Designing an antibody against diphthamide biosynthesis protein 3

The target, diphthamide biosynthesis protein 3: MSDDEGISIYDEVEIEDMTFDEAMGVYQFPCPCGDKFQITLEDLLDEQDIAVCPSCSLMIRVIFDLDDLPKPPTSGASGGQVPITA

The starting antibody Fv: VH: EVQLVESGGGLVKPGGSLRLSCAASGFTFEDYSFSWVRQTPEKRLEWVATILNKEDVTYFPDSVQGRFTISRDNAKNSLYLQMNSLRAEDTAVYYCARINFEKKSMTLDSWGQGTTVTVSS VL: DIVMTQTPLSLSVTPGQPASISCKSSQSLLNINGNNLLNWYLQKPGQSPQLLIYLASNRASGVPDRFSGSGSGTDFTLKISRVEAEDVGVYYCLQTVNKNLTFGGGTKVEIK

Computed backbone of the complex, before any changes:
């Protein structure tokens, strides 16, 4: 809401258009600088929605529904865990 | 030296189509993103398309969305703009421009000489 | 879309005199790192646009030091301390904050 106003957002991207890198645990989307915007699944689960390009500091807002995100397994969790897939 | 050379412009009737090409040399083409920018007869500069160097992500303004497509062929060091359903307001000199982030900010650091598109009855 | 407004539309300048061009944006061009994402371009007669200034105030390679950029947020200025004949052309500002690149309307500089 108000704390999002003044943030320079290059693009707004649906999470379904991003690629999940399982080795790094991050969602990625191409940046015009030749690198990729990144945001971790952990950050998305913590309700962060800004992916930043590590090379040029451009930012995108990721459009997602918190309830649709995969949950990582936790200690003591019951069955029904769904692996993270891209 | 960095060179960009546009071609394919011409006279076309409203509703027609035209394909522009931009031949690049003097740098590693596949490392760069590109934009097409047009200059109207009133000397306004208008951005019309961007293509990224990864995954062929593309962007267009509303004024050309659905009518123009942009593509690249890294093996041929070439960039293309397909323009369909042309209108009189698409009359302009069309430039291809290289996107550069060397200064950690976006610049259009190299432009071709332009190719003229005239849409007229 | 971010609207970029340049003034004046044209300038007629006596050689050796200063010139000043304004560019105003409908939104702040300042990014999170404190940089203003504004470029200035010059298009000389019969030529393509060429980069003059990046990040509002930095001269591109080969640009004489009589060109200077200033401003922040929404208000930007390009100054030419002493206009020379080779400075004739149309000057444009460009915002690069978001994917929808927008240019100012241009300022024509002439020698009188």
């Amino acid at each position: 809401m108000s704390d999002d106003e003044g943030i320079s957002i290059y693009d707004e991207v649906e999470i379904e258009d991003m690629t999940f890198d399982e080795a790094m645990g991050v969602y990625q989307f191409p940046c015009p600088c030749g690198d990729k915007f990144q945001i971790t699944l952990e950050d998305l689960l913590d309700e962060q929605d800004i992916a930043v390009c590590p090379s040029c500091s451009l930012m995108i807002r990721v459009i997602f529904d918190l309830d649709d995100l995969p949950k990582p397994p936790t200690s003591g969790a019951s069955g029904g865990q769904v692996p993270i897939t891209a | 030296e960095v060179q960009l050379v546009e071609s394919g412009g011409g006279l076309v009737k409203p509703g027609g189509s035209l394909r522009l090409s931009c031949a690049a040399s003097g740098f590693t083409f596949e490392d760069y993103s590109f934009s097409w920018v047009r200059q109207t007869p009133e000397k306004r500069l208008e951005w019309v398309a961007t293509i990224l160097n990864k995954e062929d992500v593309t962007y267009f303004p509303d004024s050309v969305q659905g009518r123009f497509t942009i593509s690249r062929d890294n093996a041929k060091n070439s960039l293309y703009l397909q323009m369909n359903s042309l209108r009189a307001e698409d009359t302009a000199v069309y430039y291809c421009a290289r996107i550069n982030f060397e200064k950690k900010s976006m610049t259009l650091d190299s432009w071709g000489q332009g190719t003229t598109v005239t849409v007229s009855s | 879309d971010i609207v970029m407004t340049q003034t004046p539309l044209s300038l007629s300048v006596t050689p050796g005199q200063p010139a000043s061009i304004s560019c105003k944006s409908s939104q702040s061009l300042l990014n999170i790192n404190g940089n203003n994402l504004l470029n200035w371009y010059l298009q000389k007669p019969g030529q393509s646009p060429q980069l003059l200034i990046y990040l509002a105030s930095n001269r591109a390679s080969g640009v004489p030091d009589r060109f200077s950029g200033s401003g922040s947020g929404t208000d930007f200025t390009l100054k030419i301390s002493r206009v020379e004949a080779e400075d004739v052309g149309v000057y444009y500002c460009l915002q690069t904050v978001n994917k929808n690149l927008t240019f100012g309307g241009g300022t024509k500089v002439e020698i009188k």

The site combines the target's N-terminal stretch through D11, a strand and turn at F29 to K36, and the region from S55 to M59. At the start, the heavy chain covers P30 and P32, the light chain follows S8 to D11 and reaches S57 and M59, and both meet Y10 and D11.

Antibody residues are labelled heavy or light and numbered sequentially along each chain; unlabelled residues are the target's. All structures and mutation effects here come from computer predictions, not measurements. Each mutant is built on the best design so far, called the reference.

1. Binding by the mutant with heavy Y59V and light K99S is predicted to trail the reference badly. Heavy Y59 packs against Y10 and D11 and hydrogen-bonds to D11, while valine makes no lasting contact. Serine at light 99 keeps the backbone bond to Y10 but trades the D11 salt bridge for a hydrogen bond. Weakening both partners of this acidic residue probably hurts.

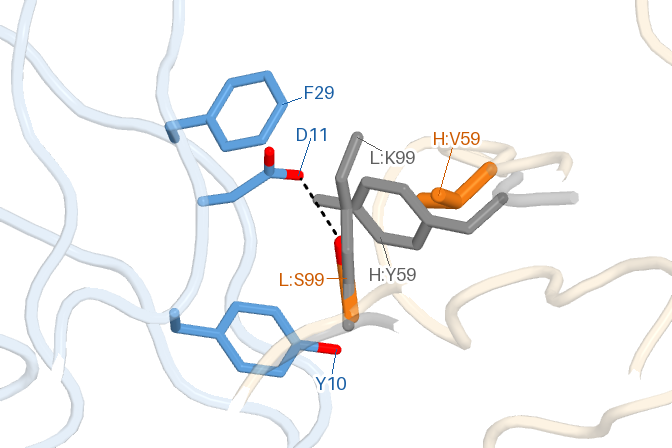
Heavy Y59V and light K99S near Y10, D11 and F29, with old side chains gray, new ones orange and target residues blue. Dashes in these pictures mark polar contacts in a single prediction; some don't hold up in repeat predictions, and the text doesn't count them.

2. Together, light S28I, N31D and N98M seem to favor binding in the model. Isoleucine adds packing against G6, and aspartate hydrogen-bonds to S57 as light N33 lets go of it. Methionine only grazes I9 and Y10, where asparagine rested against Y10. The new CDR-L1 contacts may outweigh that loss. All three mutations enter the reference.

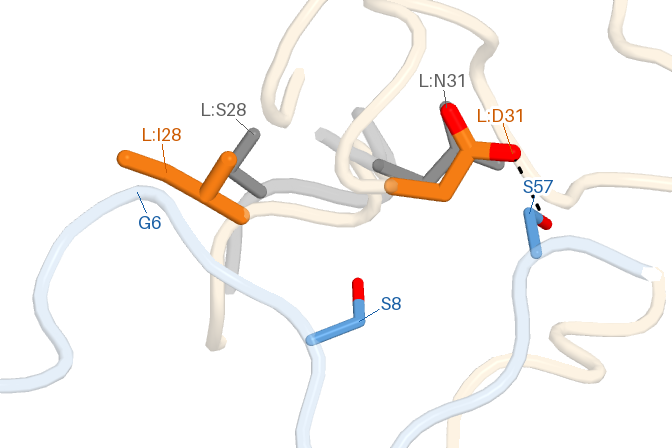
Light S28I and N31D with G6, S8 and S57.

3. If heavy F101I and light V97I are tested together, they should come out behind the reference. The phenylalanine ring spans P32, C33, C56 and L58, but isoleucine reaches only C33, with heavy M106 partly filling in. Light 97 touches S8 either way, and light D31 loses its S57 bond. Poorer coverage of the hydrophobic patch is a likely cost.

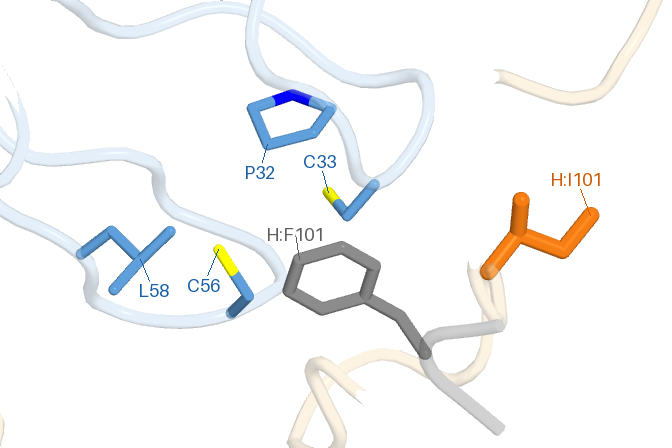
Heavy F101I with P32, C33, C56 and L58.

4. Compared with the reference, the mutant carrying heavy S33M, E55M and M106Y shows a large loss of predicted affinity. The model cannot place it reliably, so its contacts are unknown. Heavy S33 and M106 both sit against P32, where bigger side chains might crowd the interface, and methionine cannot reproduce heavy E55's salt bridge to K36.

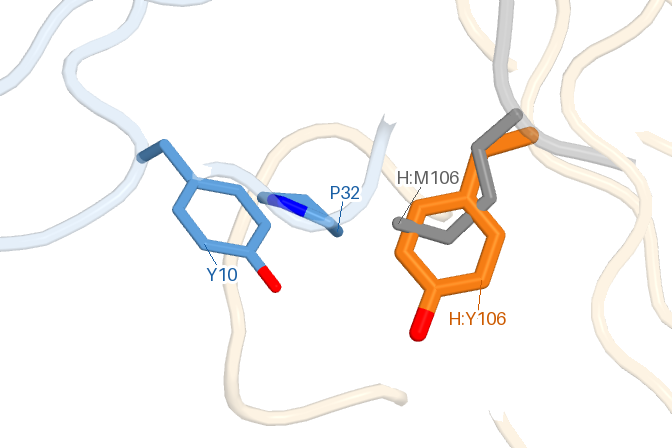
Heavy M106Y with Y10 and P32.

5. Binding with heavy F34M and light V97S is predicted to surpass the reference. Heavy 34 has no stable target contact before or after. Serine at light 97 merely brushes S8 to Y10, where valine packed on S8. Heavy S33 gains packing on P32 and heavy K54 loses it on K36, but the contacts do not really explain the gain. Both mutations are kept.

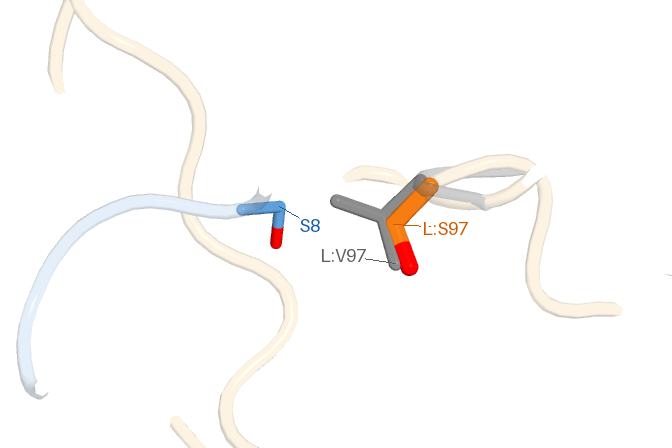
Light V97S beside S8.

6. Heavy E55G with S105Q appears to help binding in the prediction. Glycine gives up P30 packing and the K36 salt bridge, while glutamine reaches S57 with a hydrogen bond that serine lacked. CDR-H2 also resettles: heavy L52 gains C31, heavy D56 meets P30, and heavy K54 leaves G34. Either the new bond or a more flexible loop could be responsible, and both mutations carry forward.

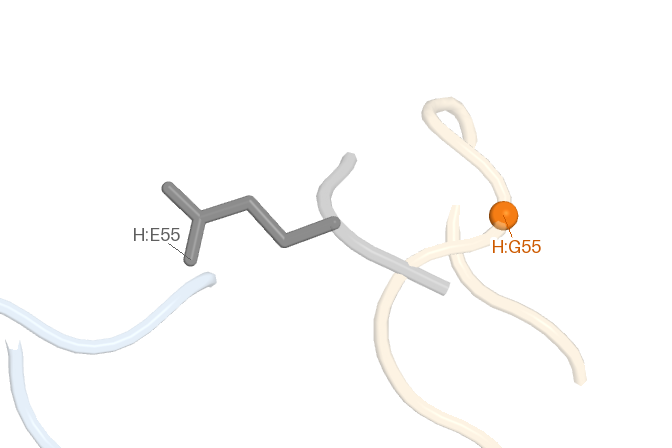
Heavy E55G, with the old binder laid onto the new pose and no target residue close enough to draw.

7. A mutant with heavy Y59S and light S97V should fall behind the reference. Valine restores packing on S8, but serine loses all of the tyrosine's contacts with Y10 and D11. It is probably too short to bridge that gap, though the valine, which undoes part of mutant 5, may also contribute.

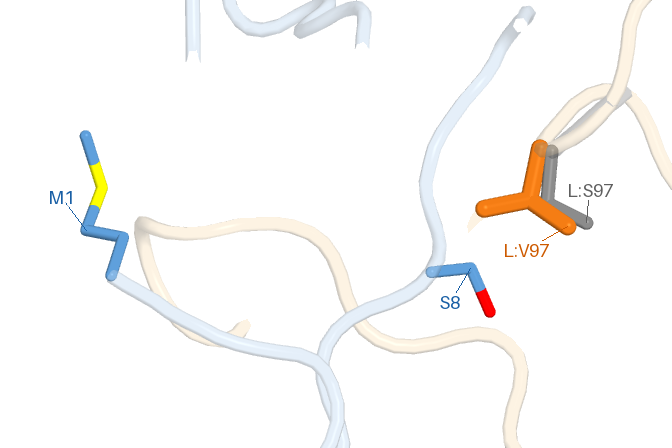
Light S97V with M1 and S8.

8. Relative to the reference, heavy S33T with D56K lowers the computed affinity. Threonine keeps serine's packing and hydrogen bond to the P32 backbone, while lysine drops aspartate's contact with P30. That loss, the reversed charge or a tight fit for threonine's extra methyl could each matter.

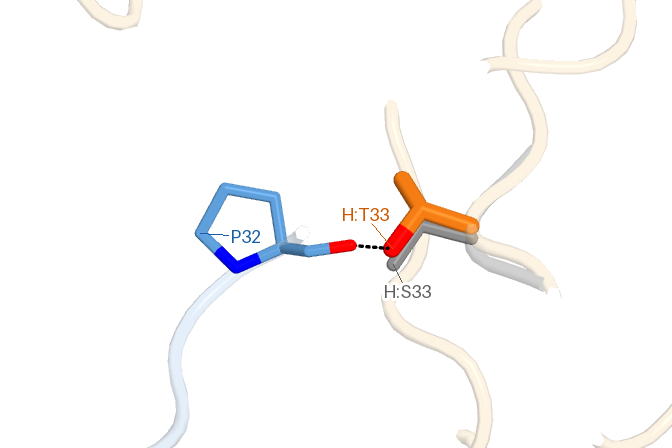
Heavy S33T beside P32.

9. Binding with heavy S33A and light M98N is predicted to fall far short of the reference. Alanine has no hydroxyl to bond with the P32 backbone, a plausible cost. Asparagine returns to Y10, leaving M1, where the methionine has by now settled. Heavy Q105 also loses S57, and heavy M106 loses P32.

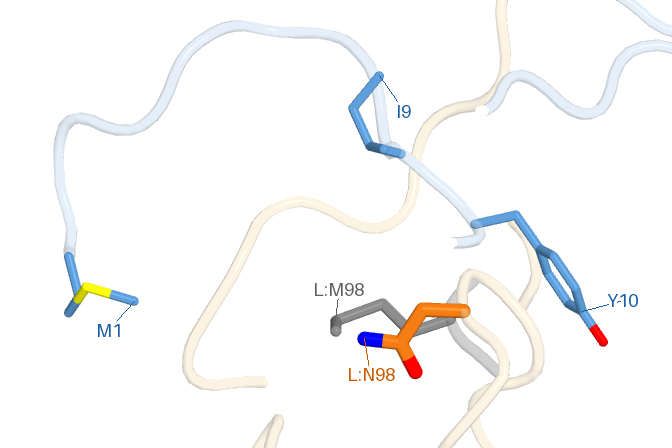
Light M98N with M1, I9 and Y10.

10. In the model, light D31P with K99V looks strongly unfavorable to binding. Proline loses aspartate's hold on S57, and heavy Q105 loses its bond there too. Valine retains the Y10 backbone bond and packs on Y10 and D11, but cannot form a salt bridge. Packing alone seems a poor substitute for these polar contacts.

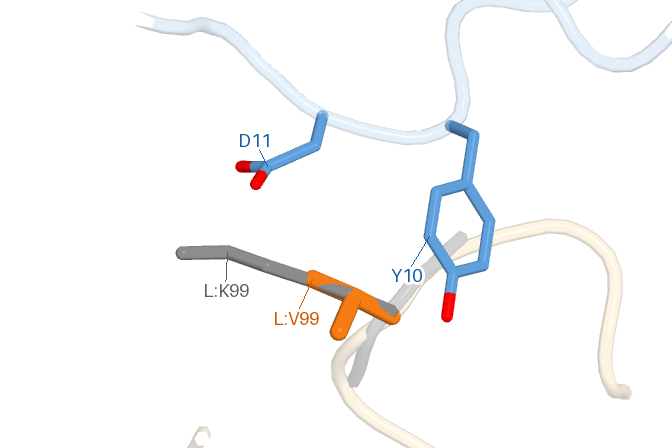
Light K99V with Y10 and D11.

11. Tested together, heavy L52I and F101W should finish far behind the reference. Isoleucine keeps P32 but loses leucine's contacts with P30 and C31. Tryptophan covers the same patch as phenylalanine and adds a hydrogen bond to the P32 backbone, yet heavy Y59, Q105 and M106 each lose a contact. The altered shapes may shift the whole fit.

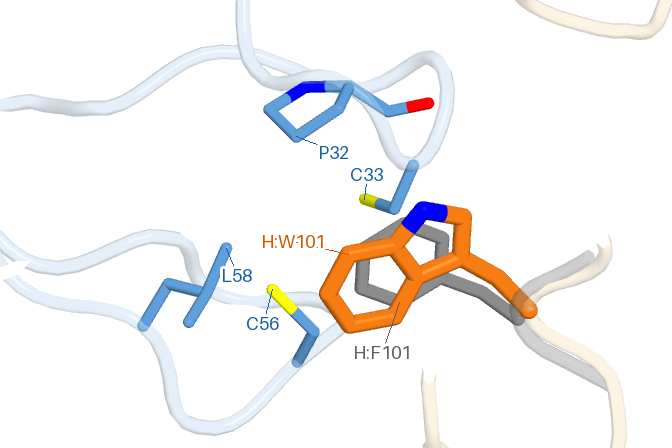
Heavy F101W with P32, C33, C56 and L58.

12. Against the reference, heavy F101W with light Q27L shows a steep drop in predicted affinity. Light 27 stays clear of the target. This time tryptophan touches only C33, bonding to its backbone, and light N33 replaces both heavy Q105 and light D31 at S57. Two poor results suggest the larger ring fits badly, though it is never tried alone.

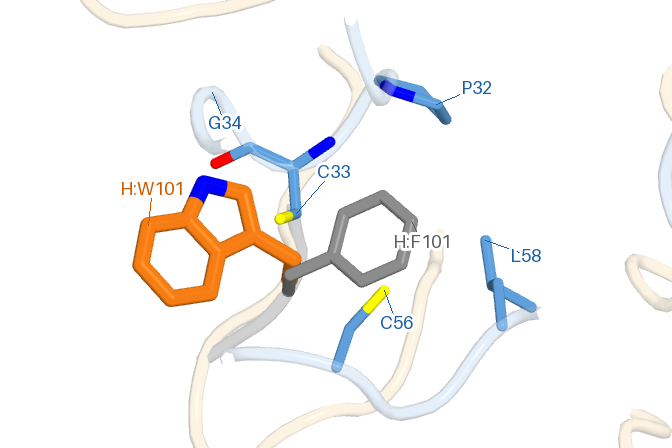
Heavy F101W with P32, C33, G34, C56 and L58.

13. Binding with heavy F101I and light K99Y is expected to lag far behind the reference. Isoleucine again reaches only C33. Tyrosine keeps lysine's packing and backbone bond but lacks the charge to pair with D11. Heavy Q105 loses S57 and light L30 loses a bond to S8, suggesting the disruption spreads.

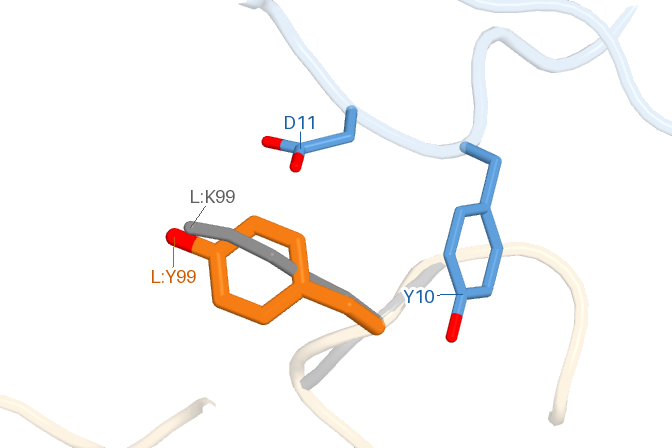
Light K99Y with Y10 and D11.

14. Heavy F101M with light M98L seems to weaken modelled binding. Methionine covers P32, C33 and C56 but misses L58, so a flexible chain may be an incomplete stand-in for the flat ring. Leucine leaves M1 and only skims I9 and Y10, and the bond from heavy Q105 to S57 disappears.

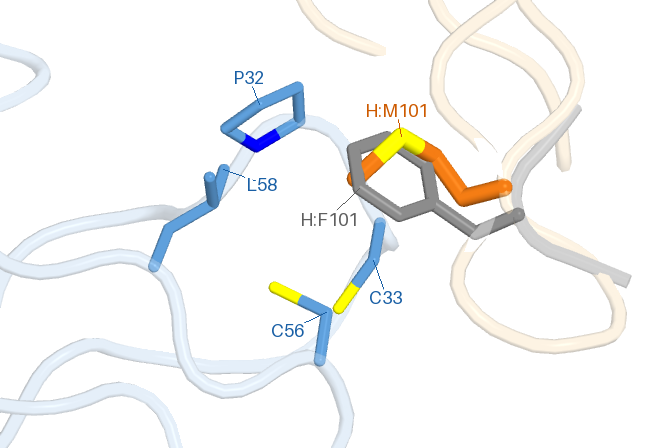
Heavy F101M with P32, C33, C56 and L58.

15. If heavy Y59I, light S97Y and light K99M are combined, they should land well below the reference, by a large margin. No trustworthy pose emerges. Chemically, the mutant removes both polar partners of D11 and puts a bulky ring where serine barely met S8 to Y10, and either might upset docking.

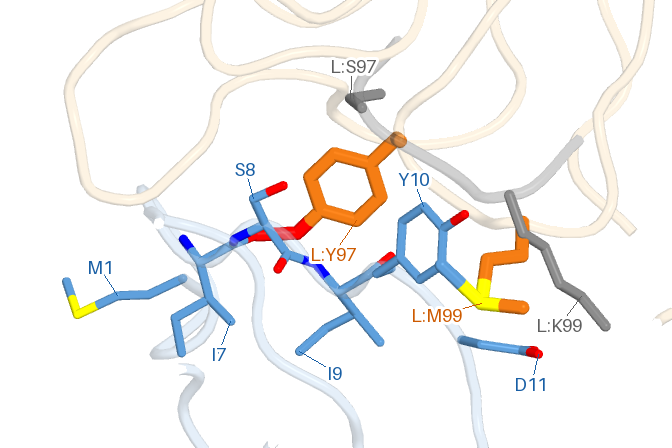
Light S97Y and K99M with M1, I7, S8, I9, Y10 and D11.

16. Compared with the reference, heavy Y59K with light M98V loses predicted affinity. Lysine forms a salt bridge to D11 but gives up tyrosine's packing on Y10 and D11. Valine leaves M1, and heavy K104 picks up C56. The added charge apparently does not repay the lost packing.

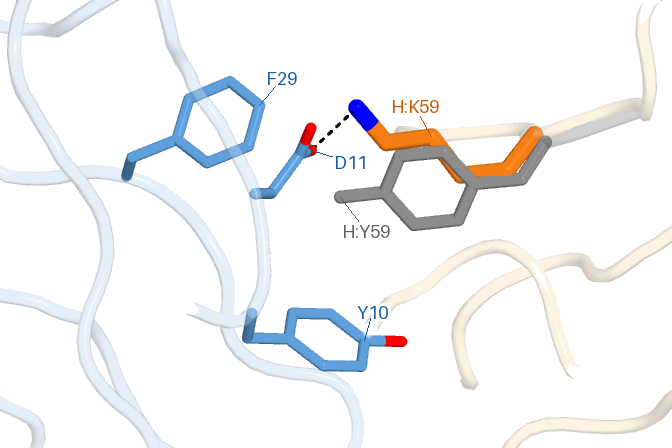
Heavy Y59K with Y10, D11 and F29.

The best design is mutant 6, which carries heavy F34M, E55G and S105Q with light S28I, N31D, V97S and N98M. It has a confidently modelled interface and is predicted to bind far better than the start.

Its sequence: VH: EVQLVESGGGLVKPGGSLRLSCAASGFTFEDYSMSWVRQTPEKRLEWVATILNKGDVTYFPDSVQGRFTISRDNAKNSLYLQMNSLRAEDTAVYYCARINFEKKQMTLDSWGQGTTVTVSS VL: DIVMTQTPLSLSVTPGQPASISCKSSQILLDINGNNLLNWYLQKPGQSPQLLIYLASNRASGVPDRFSGSGSGTDFTLKISRVEAEDVGVYYCLQTSMKNLTFGGGTKVEIK

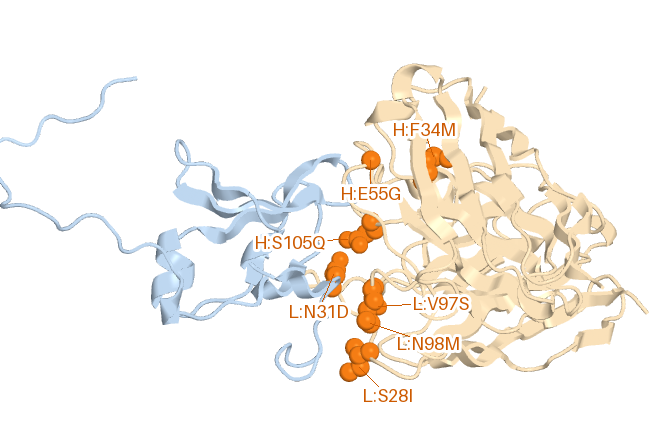
The final complex, with the target pale blue, the binder pale orange and side chains that differ from the start as orange spheres.

So what does this target want? Mutations always came in groups, so individual preferences are inferences. At Y10 and D11, the predictions favor a ring with a hydroxyl at heavy 59 and a positive charge at light 99. Over P32, C33, C56 and L58, they favor phenylalanine at heavy 101. Around P30 to P32, they favor a small hydroxyl at heavy 33 and leucine at heavy 52, supported by heavy D56, V57 and M106.

S57 appears to suit hydrogen-bonding side chains from both chains, heavy Q105 and light D31. Along the N-terminal stretch, the favored design uses hydrophobic light I28 and M98, a small residue at light 97, and backbone bonds to S8 and Y10. The K36 salt bridge looks dispensable. The predictions argue against stripping D11 of its polar partners, resizing the side chain at heavy 101, or crowding P32.